# Edits to a 64-Residue Minibinder for MutT

The face of the target that this binder covers is largely nonpolar, with charged residues around its edge. The target is the bacterial 8-oxo-dGTP pyrophosphatase MutT, an enzyme that clears an oxidized nucleotide before it can be built into DNA. Every structure and every effect on binding described here was computed; nothing was measured at the bench.

Target sequence: MGYPVSIKGVLVRAGRVLLLRNDRGEWELPGGRIEAGETPELCLAREIWEETGCAVTVGPILDSWLYLIEQVGREVFVVTYGCHPADDVAPTLSAEHREVGFFAADQVAGLVMPEGYRRSVAHWFADPRRL

Starting binder sequence: MKILPNGDLAFDSAEEFIDFIVGGQVRHMAYPGPPPTDEEVANYKRKMREVLAEMDRRQGRRLN

A model of the two together, with the target as the first chain:
Amino acid sequence: MGYPVSIKGVLVRAGRVLLLRNDRGEWELPGGRIEAGETPELCLAREIWEETGCAVTVGPILDSWLYLIEQVGREVFVVTYGCHPADDVAPTLSAEHREVGFFAADQVAGLVMPEGYRRSVAHWFADPRRL
Amino acid sequence: MKILPNGDLAFDSAEEFIDFIVGGQVRHMAYPGPPPTDEEVANYKRKMREVLAEMDRRQGRRLN
Repeated sequence: MGYPVSIKGVLVRAGRVLLLRNDRGEWELPGGRIEAGETPELCLAREIWEETGCAVTVGPILDSWLYLIEQVGREVFVVTYGCHPADDVAPTLSAEHREVGFFAADQVAGLVMPEGYRRSVAHWFADPRRL
Repeated sequence: MKILPNGDLAFDSAEEFIDFIVGGQVRHMAYPGPPPTDEEVANYKRKMREVLAEMDRRQGRRLN
């Protein structure tokens, strides 16, 4: 059986969450697809580093849900994780995204972002395991 | 675990897939702080079963 899955992470560093802006103008969590031999946590650390140059320690699962990819009518199983910073480097932008930034919790409400990601951000900001 | 040409993960069952996803949380966690409790792990799995059941229902509706 084939399971479509995307692994995403909420990195909060100095009170701000790391987000990426995609081609559609939406803010999203960094992350991606699992490669051969990876656990979800290894995948997530690799993806965050590839996308932004930031090193992380991957923490607890925050949420999971079914995300509909409207262009192709397919569902993807999304799993989100809380992340801790492992460095303080300035993020770099990969060719896959248009913008990168760190946002305070009260700035997130004004961003165009899918609700599942917004829920996960709020979850990690409120989670005592973050600190 | 194998990855299909379309990038999907290949498992024999939803339970095997869920166990793969949750496994790092139960053993050899790489983050500071206590590991999740048995109750938290059970809650992760329960939620994931619900999500996968909905995915199956949507696929069944499209086929019928």

On the target, Tyr3, Val5, Ile61, Leu66, Phe77 and Val79 formed the greasy center of the site. Arg33, Glu41, Asp63, Glu75 and Arg129 supplied charge around it. The starting binder met this surface with two helices and a short strand. Its strand residue Leu9 paired backbone to backbone with the target's Tyr3. Phe17 and Ile21 on helix 1, and Met48, Val51, Leu52 and Met55 on helix 2, covered the nonpolar center, while Glu40 and Lys47 formed salt bridges with the target's Arg129 and Asp63.

Each trial changed the current lead. A trial that outperformed it became the new lead with all its edits; otherwise all its edits were dropped.

## Trial 1: L9I, F17L, R62A

The edits L9I, F17L and R62A were together predicted to be neutral, and the current lead stayed as it was. On the strand, Ile9 kept Leu9's backbone pairing with the target's Tyr3 and its contacts with Val5 and Ile34. On helix 1, Leu17 touched the same Tyr3, Val5 and Phe77 as Phe17 had. In the loop after helix 2, Ala62 gave up Arg62's salt bridge with the target's Glu75. The two nonpolar swaps probably cost little because greasy contact was preserved.

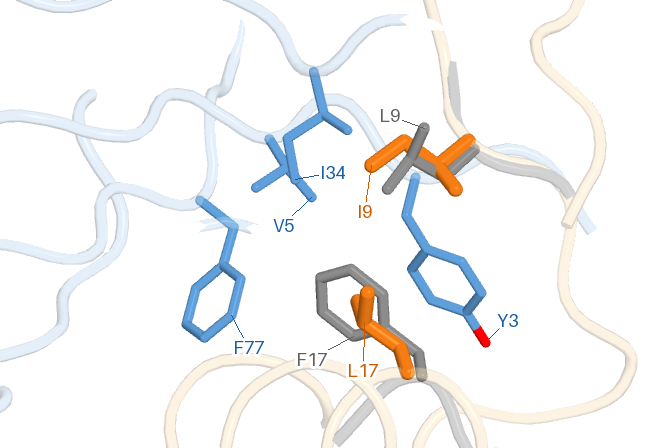
Close-up of L9I and F17L, with the old side chains in gray, the new ones in orange and the target's Tyr3, Val5, Ile34 and Phe77 in blue. Each close-up shows one of several predicted models, with close polar atoms joined by dashes; the text goes by what most predictions agree on, which may be fewer bonds.

## Trial 2: N6D, Q25L, E40D

With N6D, Q25L and E40D, the design underperformed the current lead in silico, and none was kept. On helix 1, the side chain of Gln25 had hydrogen-bonded to the target's Glu41 and to the backbone of Gly59 and Ile61. Leu25 still touched Pro60 and Ile61, but its side chain cannot hydrogen-bond. On helix 2, the shorter Asp40 lost Glu40's salt bridge with Arg129. Residue 6 only grazed Arg33 either way. The lost polar contacts may explain the result, though the trial cannot divide the blame.

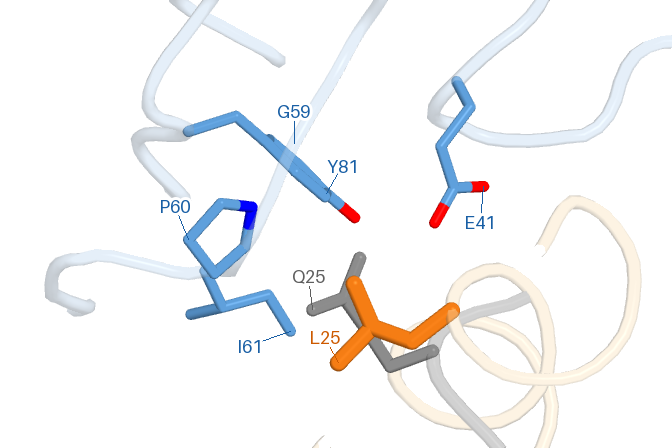
Close-up of Q25L with the target's Glu41, Gly59, Pro60, Ile61 and Tyr81.

## Trial 3: N6Y, M48F

The pair N6Y and M48F was predicted to diminish binding, so the current lead stood. On helix 2, Met48 had rested against the target's Ile61, Ser64 and Phe77; Phe48 kept all three and added Val79. Tyr6, in the loop before the strand, made only glancing contact with Arg33 and Arg74. The contacts do not explain the loss. One possibility is that the rigid aromatic ring fit less easily than flexible methionine.

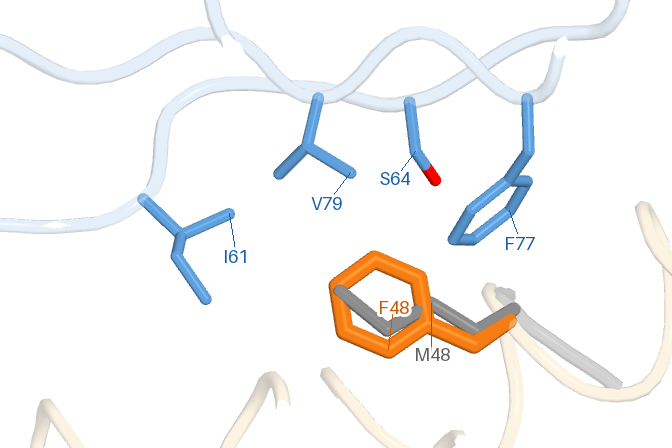
Close-up of M48F with the target's Ile61, Ser64, Phe77 and Val79.

## Trial 4: D8N, Y44F, R62E

The edits D8N, Y44F and R62E were predicted to be tolerated, without gain, and were not carried forward. On the strand, Asp8 had formed salt bridges with the target's Arg33 and Arg74. Asn8 had no charge to offer, yet it hydrogen-bonded to Arg33 and to the backbone of Met1. On helix 2, Phe44 kept Tyr44's contact with Ile61. Glu62 lost Arg62's salt bridge with Glu75, as expected when like charges face each other. The new hydrogen bonds of Asn8 may have offset some of the lost charge pairing.

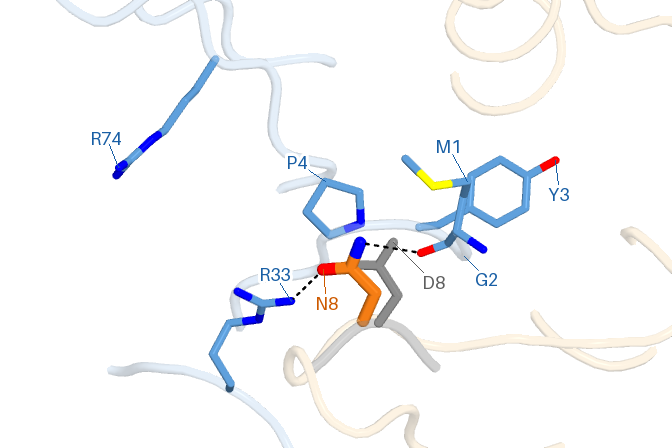
Close-up of D8N with the target's Met1, Gly2, Tyr3, Pro4, Arg33 and Arg74.

## Trial 5: I3H, Q25V

Together, I3H and Q25V were predicted to be deleterious, and both were dropped. On the first strand, His3 kept Ile3's contacts with the target's Glu35 and Ala36 and added hydrogen bonds to the backbone of Ile34 and Ala36. On helix 1, Val25 lost the side-chain hydrogen bonds of Gln25 and its contact with Pro60, keeping only Ile61. As with Q25L, a nonpolar side chain at position 25 coincided with a worse prediction, which suggests that this spot favors polarity.

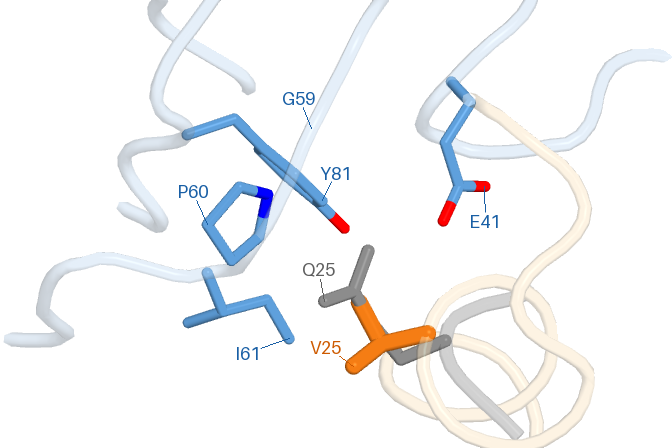
Close-up of Q25V with the target's Glu41, Gly59, Pro60, Ile61 and Tyr81.

## Trial 6: F11V, A14H, F17L

The combination F11V, A14H and F17L was predicted to boost binding and became the current lead, with all three edits carried forward. In the loop before helix 1, Val11 still touched the target's Tyr3 but lost Phe11's backbone pairing with Met1. At the start of the helix, His14 hydrogen-bonded to Tyr3 through its side chain, where Ala14 had used its backbone. Leu17 again kept Phe17's contacts with Tyr3, Val5 and Phe77. Since F17L had been part of a neutral trial, the gain may lie with the other edits or with the combination; nothing here isolates it.

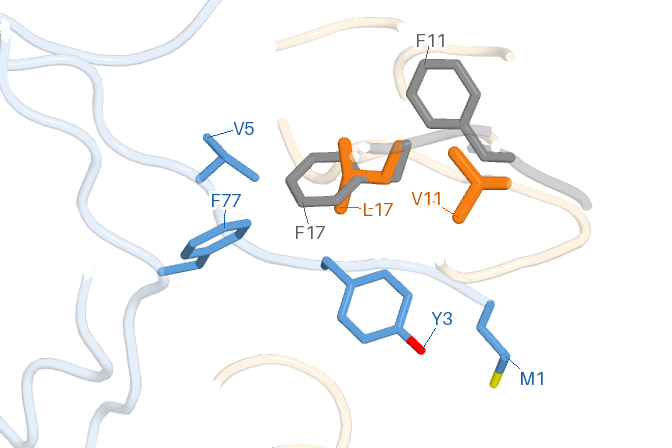
Close-up of F17L and F11V with the target's Met1, Tyr3, Val5 and Phe77.

## Trial 7: F20Y, I21V, A30V

The edits F20Y, I21V and A30V made no clear predicted difference, and the current lead was unchanged. On helix 1, Tyr20 kept Phe20's contacts with the target's Ile34 and Pro40, reached Thr39, and hydrogen-bonded through its side chain to the backbone of Glu38. The smaller Val21 kept Val79 but lost Ile21's contact with Phe77. Val30, near the helix end, only grazed Thr57. The added polar contact and the lost nonpolar one may have roughly canceled.

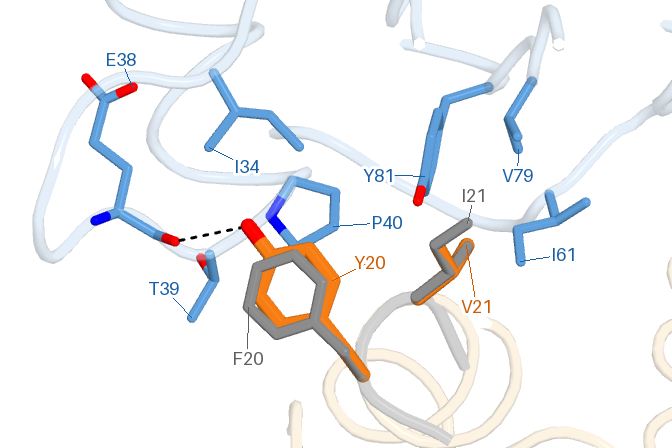
Close-up of F20Y and I21V with the target's Ile34, Glu38, Thr39, Pro40, Ile61, Val79 and Tyr81.

## Trial 8: L17I, Y31F

The pair L17I and Y31F was predicted to be neutral and was set aside. On helix 1, Ile17 kept the target's Tyr3 and Phe77 but lost Leu17's contact with Val5. In the loop between the helices, Phe31 still lay against Val58 and Gly59, though no longer against Pro60. Both edits kept side chains of similar size and greasy character, which probably explains the small effect.

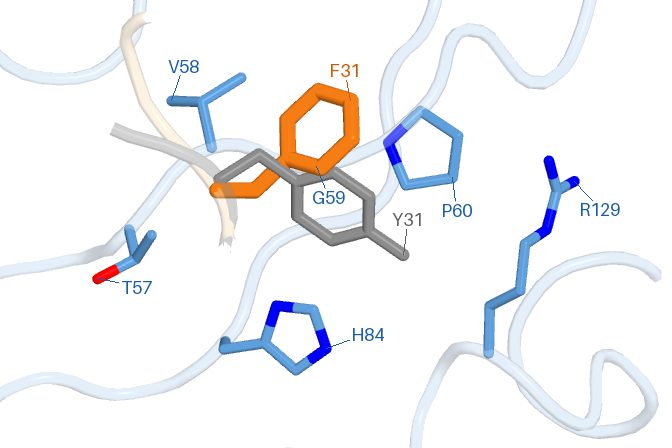
Close-up of Y31F with the target's Thr57, Val58, Gly59, Pro60, His84 and Arg129.

## Trial 9: F20Y, I21T, V22Q

The edits F20Y, I21T and V22Q were predicted to be severely damaging, and the current lead stayed. In that lead, Phe20 touched the target's Ile34 and Pro40, Ile21 covered Phe77 and Val79, and Val22 merely grazed Ile61. The model could not place the edited binder reliably, so its new contacts cannot be read. F20Y had been tolerated alongside I21V, so suspicion falls on the polar Thr21 and Gln22 in this nonpolar stretch, but the two were not separated.

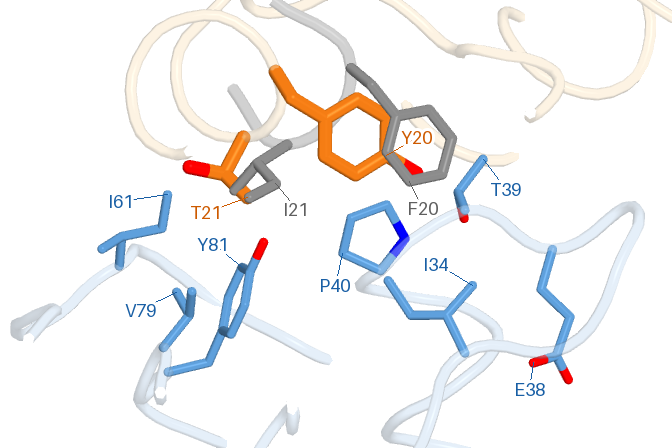
Close-up of I21T and F20Y with the target's Ile34, Glu38, Thr39, Pro40, Ile61, Val79 and Tyr81.

## Trial 10: L4F, D8P, A30Q

With L4F, D8P and A30Q, the complex was predicted to be destabilized, and no edit was kept. On the strand, Pro8 lost Asp8's salt bridge with the target's Arg33 and its contact with Pro4. The neighboring Gly7 also lost its backbone hydrogen bond to Arg33. Phe4 made only slight contact with Ala36, while Gln30 gained contact with Glu41. Proline commonly disturbs strands, a plausible but unproven cause here.

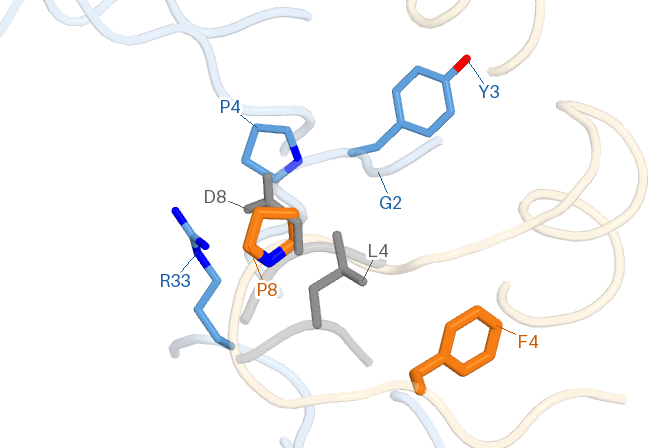
Close-up of D8P and L4F with the target's Gly2, Tyr3, Pro4 and Arg33.

## Trial 11: F20G, L52Q, E54L

The trio F20G, L52Q and E54L underperformed in silico by a wide margin, and the current lead remained. Before the edits, Phe20 on helix 1 touched the target's Ile34 and Pro40. On helix 2, Leu52 covered Tyr3 and Phe77, and Glu54 lay against Leu66. The edited binder had no reliably modelled position, so there are no new contacts to compare. Removing the Phe20 side chain and putting a polar one at position 52 both cut nonpolar surface, which may have contributed.

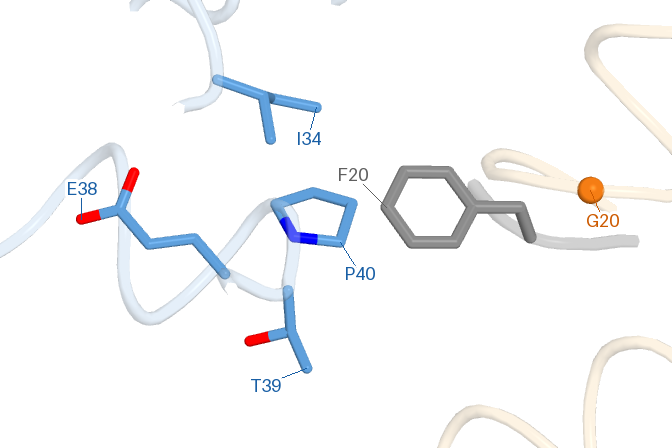
Close-up of F20G with the target's Ile34, Glu38, Thr39 and Pro40.

## Trial 12: L4I, R27D, A30G

The edits L4I, R27D and A30G were predicted to be tolerated, with no advantage, and were dropped. Ile4 on the first strand grazed the target's Gly2, just as Leu4 had. Residue 27 on helix 1 had no lasting contact as Arg or as Asp, despite the reversal of charge. Gly30 only skimmed Thr57. Changes this far from firm contact would be expected to matter little.

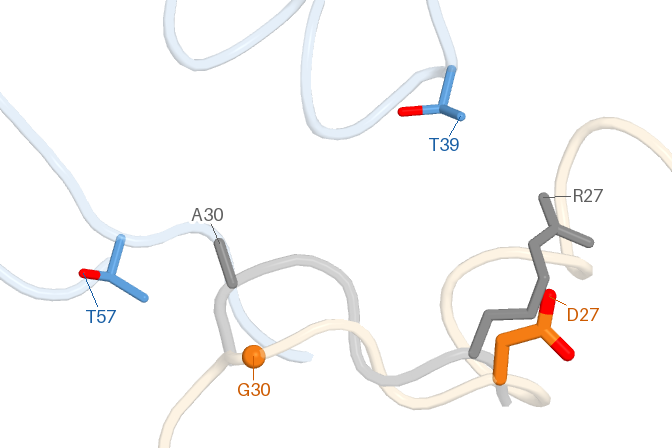
Close-up of A30G and R27D with the target's Thr39 and Thr57.

## Trial 13: D8I, Y31V

The pair D8I and Y31V was predicted to be neutral, and the current lead held. Ile8 lost Asp8's salt bridge with the target's Arg33 but kept its contacts with Gly2, Tyr3 and Pro4. Gly7's backbone hydrogen bond to Arg33 disappeared, as it had with D8P, so that loss alone does not account for the earlier poor result. In the loop, Val31 touched only Gly59. Retained nonpolar contact may have compensated for the missing charge at position 8.

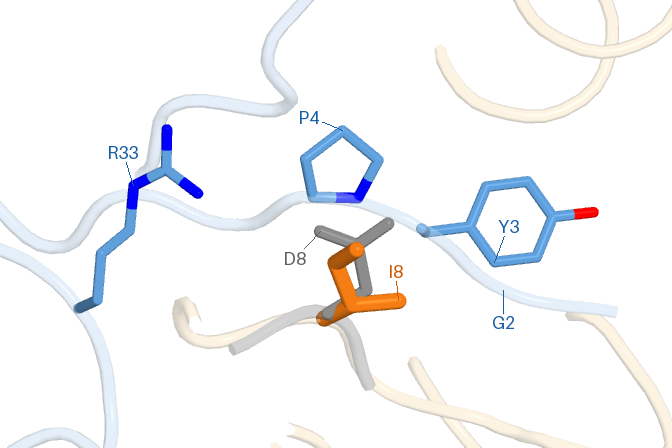
Close-up of D8I with the target's Gly2, Tyr3, Pro4 and Arg33.

## Trial 14: A10M, Y31S

The edits A10M and Y31S left predicted binding essentially unchanged, and neither was kept. At the end of the strand, the longer Met10 lay against the target's Met1, which Ala10 had only skimmed. In the loop, the small Ser31 lost Tyr31's firm contacts with Val58, Gly59 and Pro60. The gain at one end may have balanced the loss at the other.

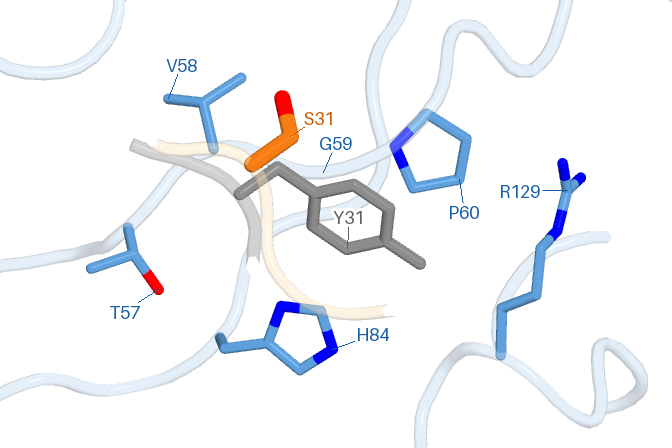
Close-up of Y31S with the target's Thr57, Val58, Gly59, Pro60, His84 and Arg129.

## Trial 15: G24S, Q25N

The pair G24S and Q25N was predicted to be beneficial and became the current lead, with both edits carried forward. On helix 1, Ser24 hydrogen-bonded to the target's Glu41, which Gly24 had only grazed. Asn25 kept Gln25's side-chain hydrogen bonds to Glu41 and to the backbone of Gly59 and Ile61, and added contact with Tyr81. Nearby, His28 gained contact with Glu41, while Tyr31 let go of the target. More polar contact around the acidic Glu41 is a likely reason, though the two edits share the credit.

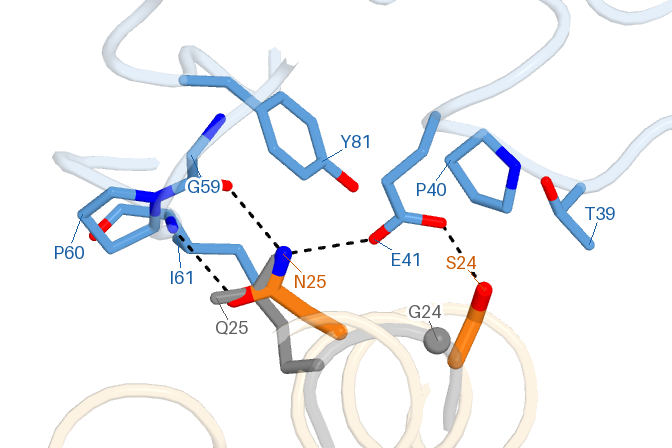
Close-up of Q25N and G24S with the target's Thr39, Pro40, Glu41, Gly59, Pro60, Ile61 and Tyr81.

## Trial 16: A10D, K47R

The edits A10D and K47R were predicted to be neutral and were not adopted. Asp10 on the strand hydrogen-bonded through its side chain to the backbone of the target's Met1. On helix 2, Arg47 gave up Lys47's salt bridge with Asp63, hydrogen-bonded to the backbone of Ser64 instead, and sat near the like-charged Arg119. The new hydrogen bonds may have offset the lost charge pairing.

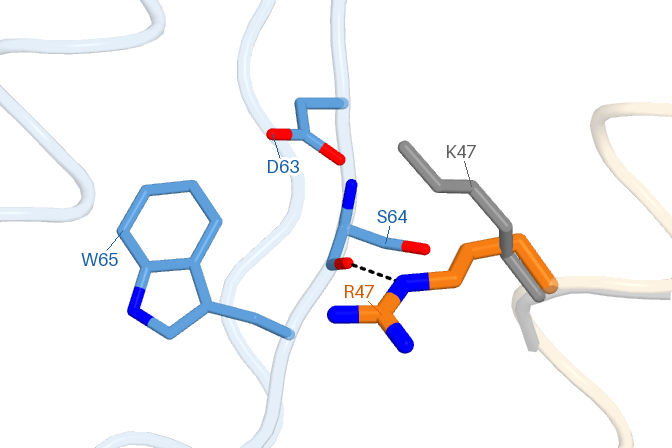
Close-up of K47R, tried with A10D, showing the target's Asp63, Ser64 and Trp65.

## Trial 17: A10D, Y31E, K47R

Adding Y31E to A10D and K47R again gave no predicted change of note, and the current lead stood. Asp10 and Arg47 made the same contacts as in the previous trial. In the current lead, Tyr31 no longer held the target, and Glu31 did not either. With no contact to lose, a neutral outcome is unsurprising.

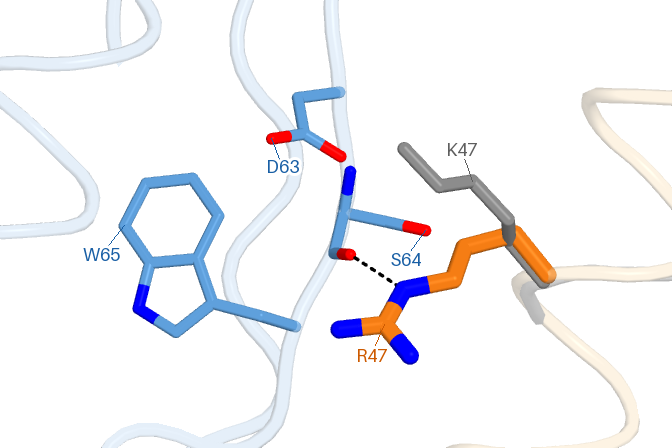
Close-up of K47R, tried with A10D and Y31E, showing the target's Asp63, Ser64 and Trp65.

## The overall best

The best design was the lead from trial 15, predicted to outperform the starting binder. It carried F11V, A14H, F17L, G24S and Q25N.

Final binder sequence: MKILPNGDLAVDSHEELIDFIVGSNVRHMAYPGPPPTDEEVANYKRKMREVLAEMDRRQGRRLN

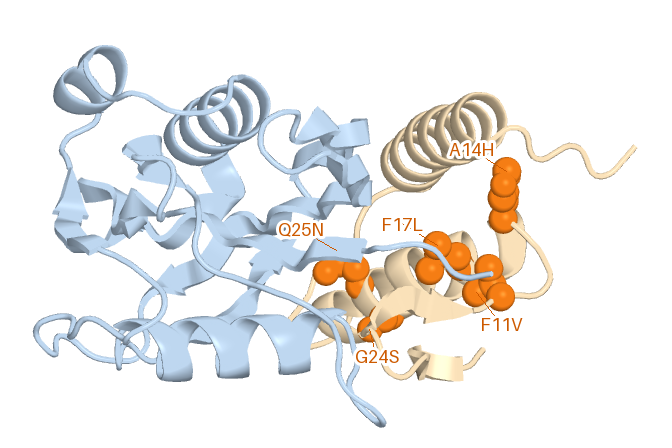
The whole final complex, with the target in pale blue, the binder in pale orange and the side chains that differ from the start as orange spheres.

## What this target wants from a binder

The predictions favor a nonpolar core on both helices. Position 17 accepted Phe, Leu or Ile against the target's Tyr3 and Phe77. Position 20 worked as Phe or Tyr, and position 21 as Ile or Val. Polar Thr21, Gly20 and Gln52 appeared only in strongly damaging combinations, so they are best avoided, though none was tested alone. Met48 is the safer choice over Phe, with the same caution.

Beside the target's Glu41, Gly59 and Ile61, position 25 calls for a side chain that can hydrogen-bond. Gln served and Asn was part of a gain, while Leu and Val both came with losses. Ser24 and His14 also belonged to improved combinations.

Charge at the rim looked more negotiable. Asp8 could become Asn or Ile without a predicted penalty, but Pro8 came with a loss. Lys47 could become Arg, and the Arg62 salt bridge was dispensable in the combinations tried. Glu40 is worth keeping opposite Arg129, since its only replacement, Asp, fell in a worse trial. Position 31 tolerated every side chain tried, which makes it a reasonable place to adjust other properties of the binder.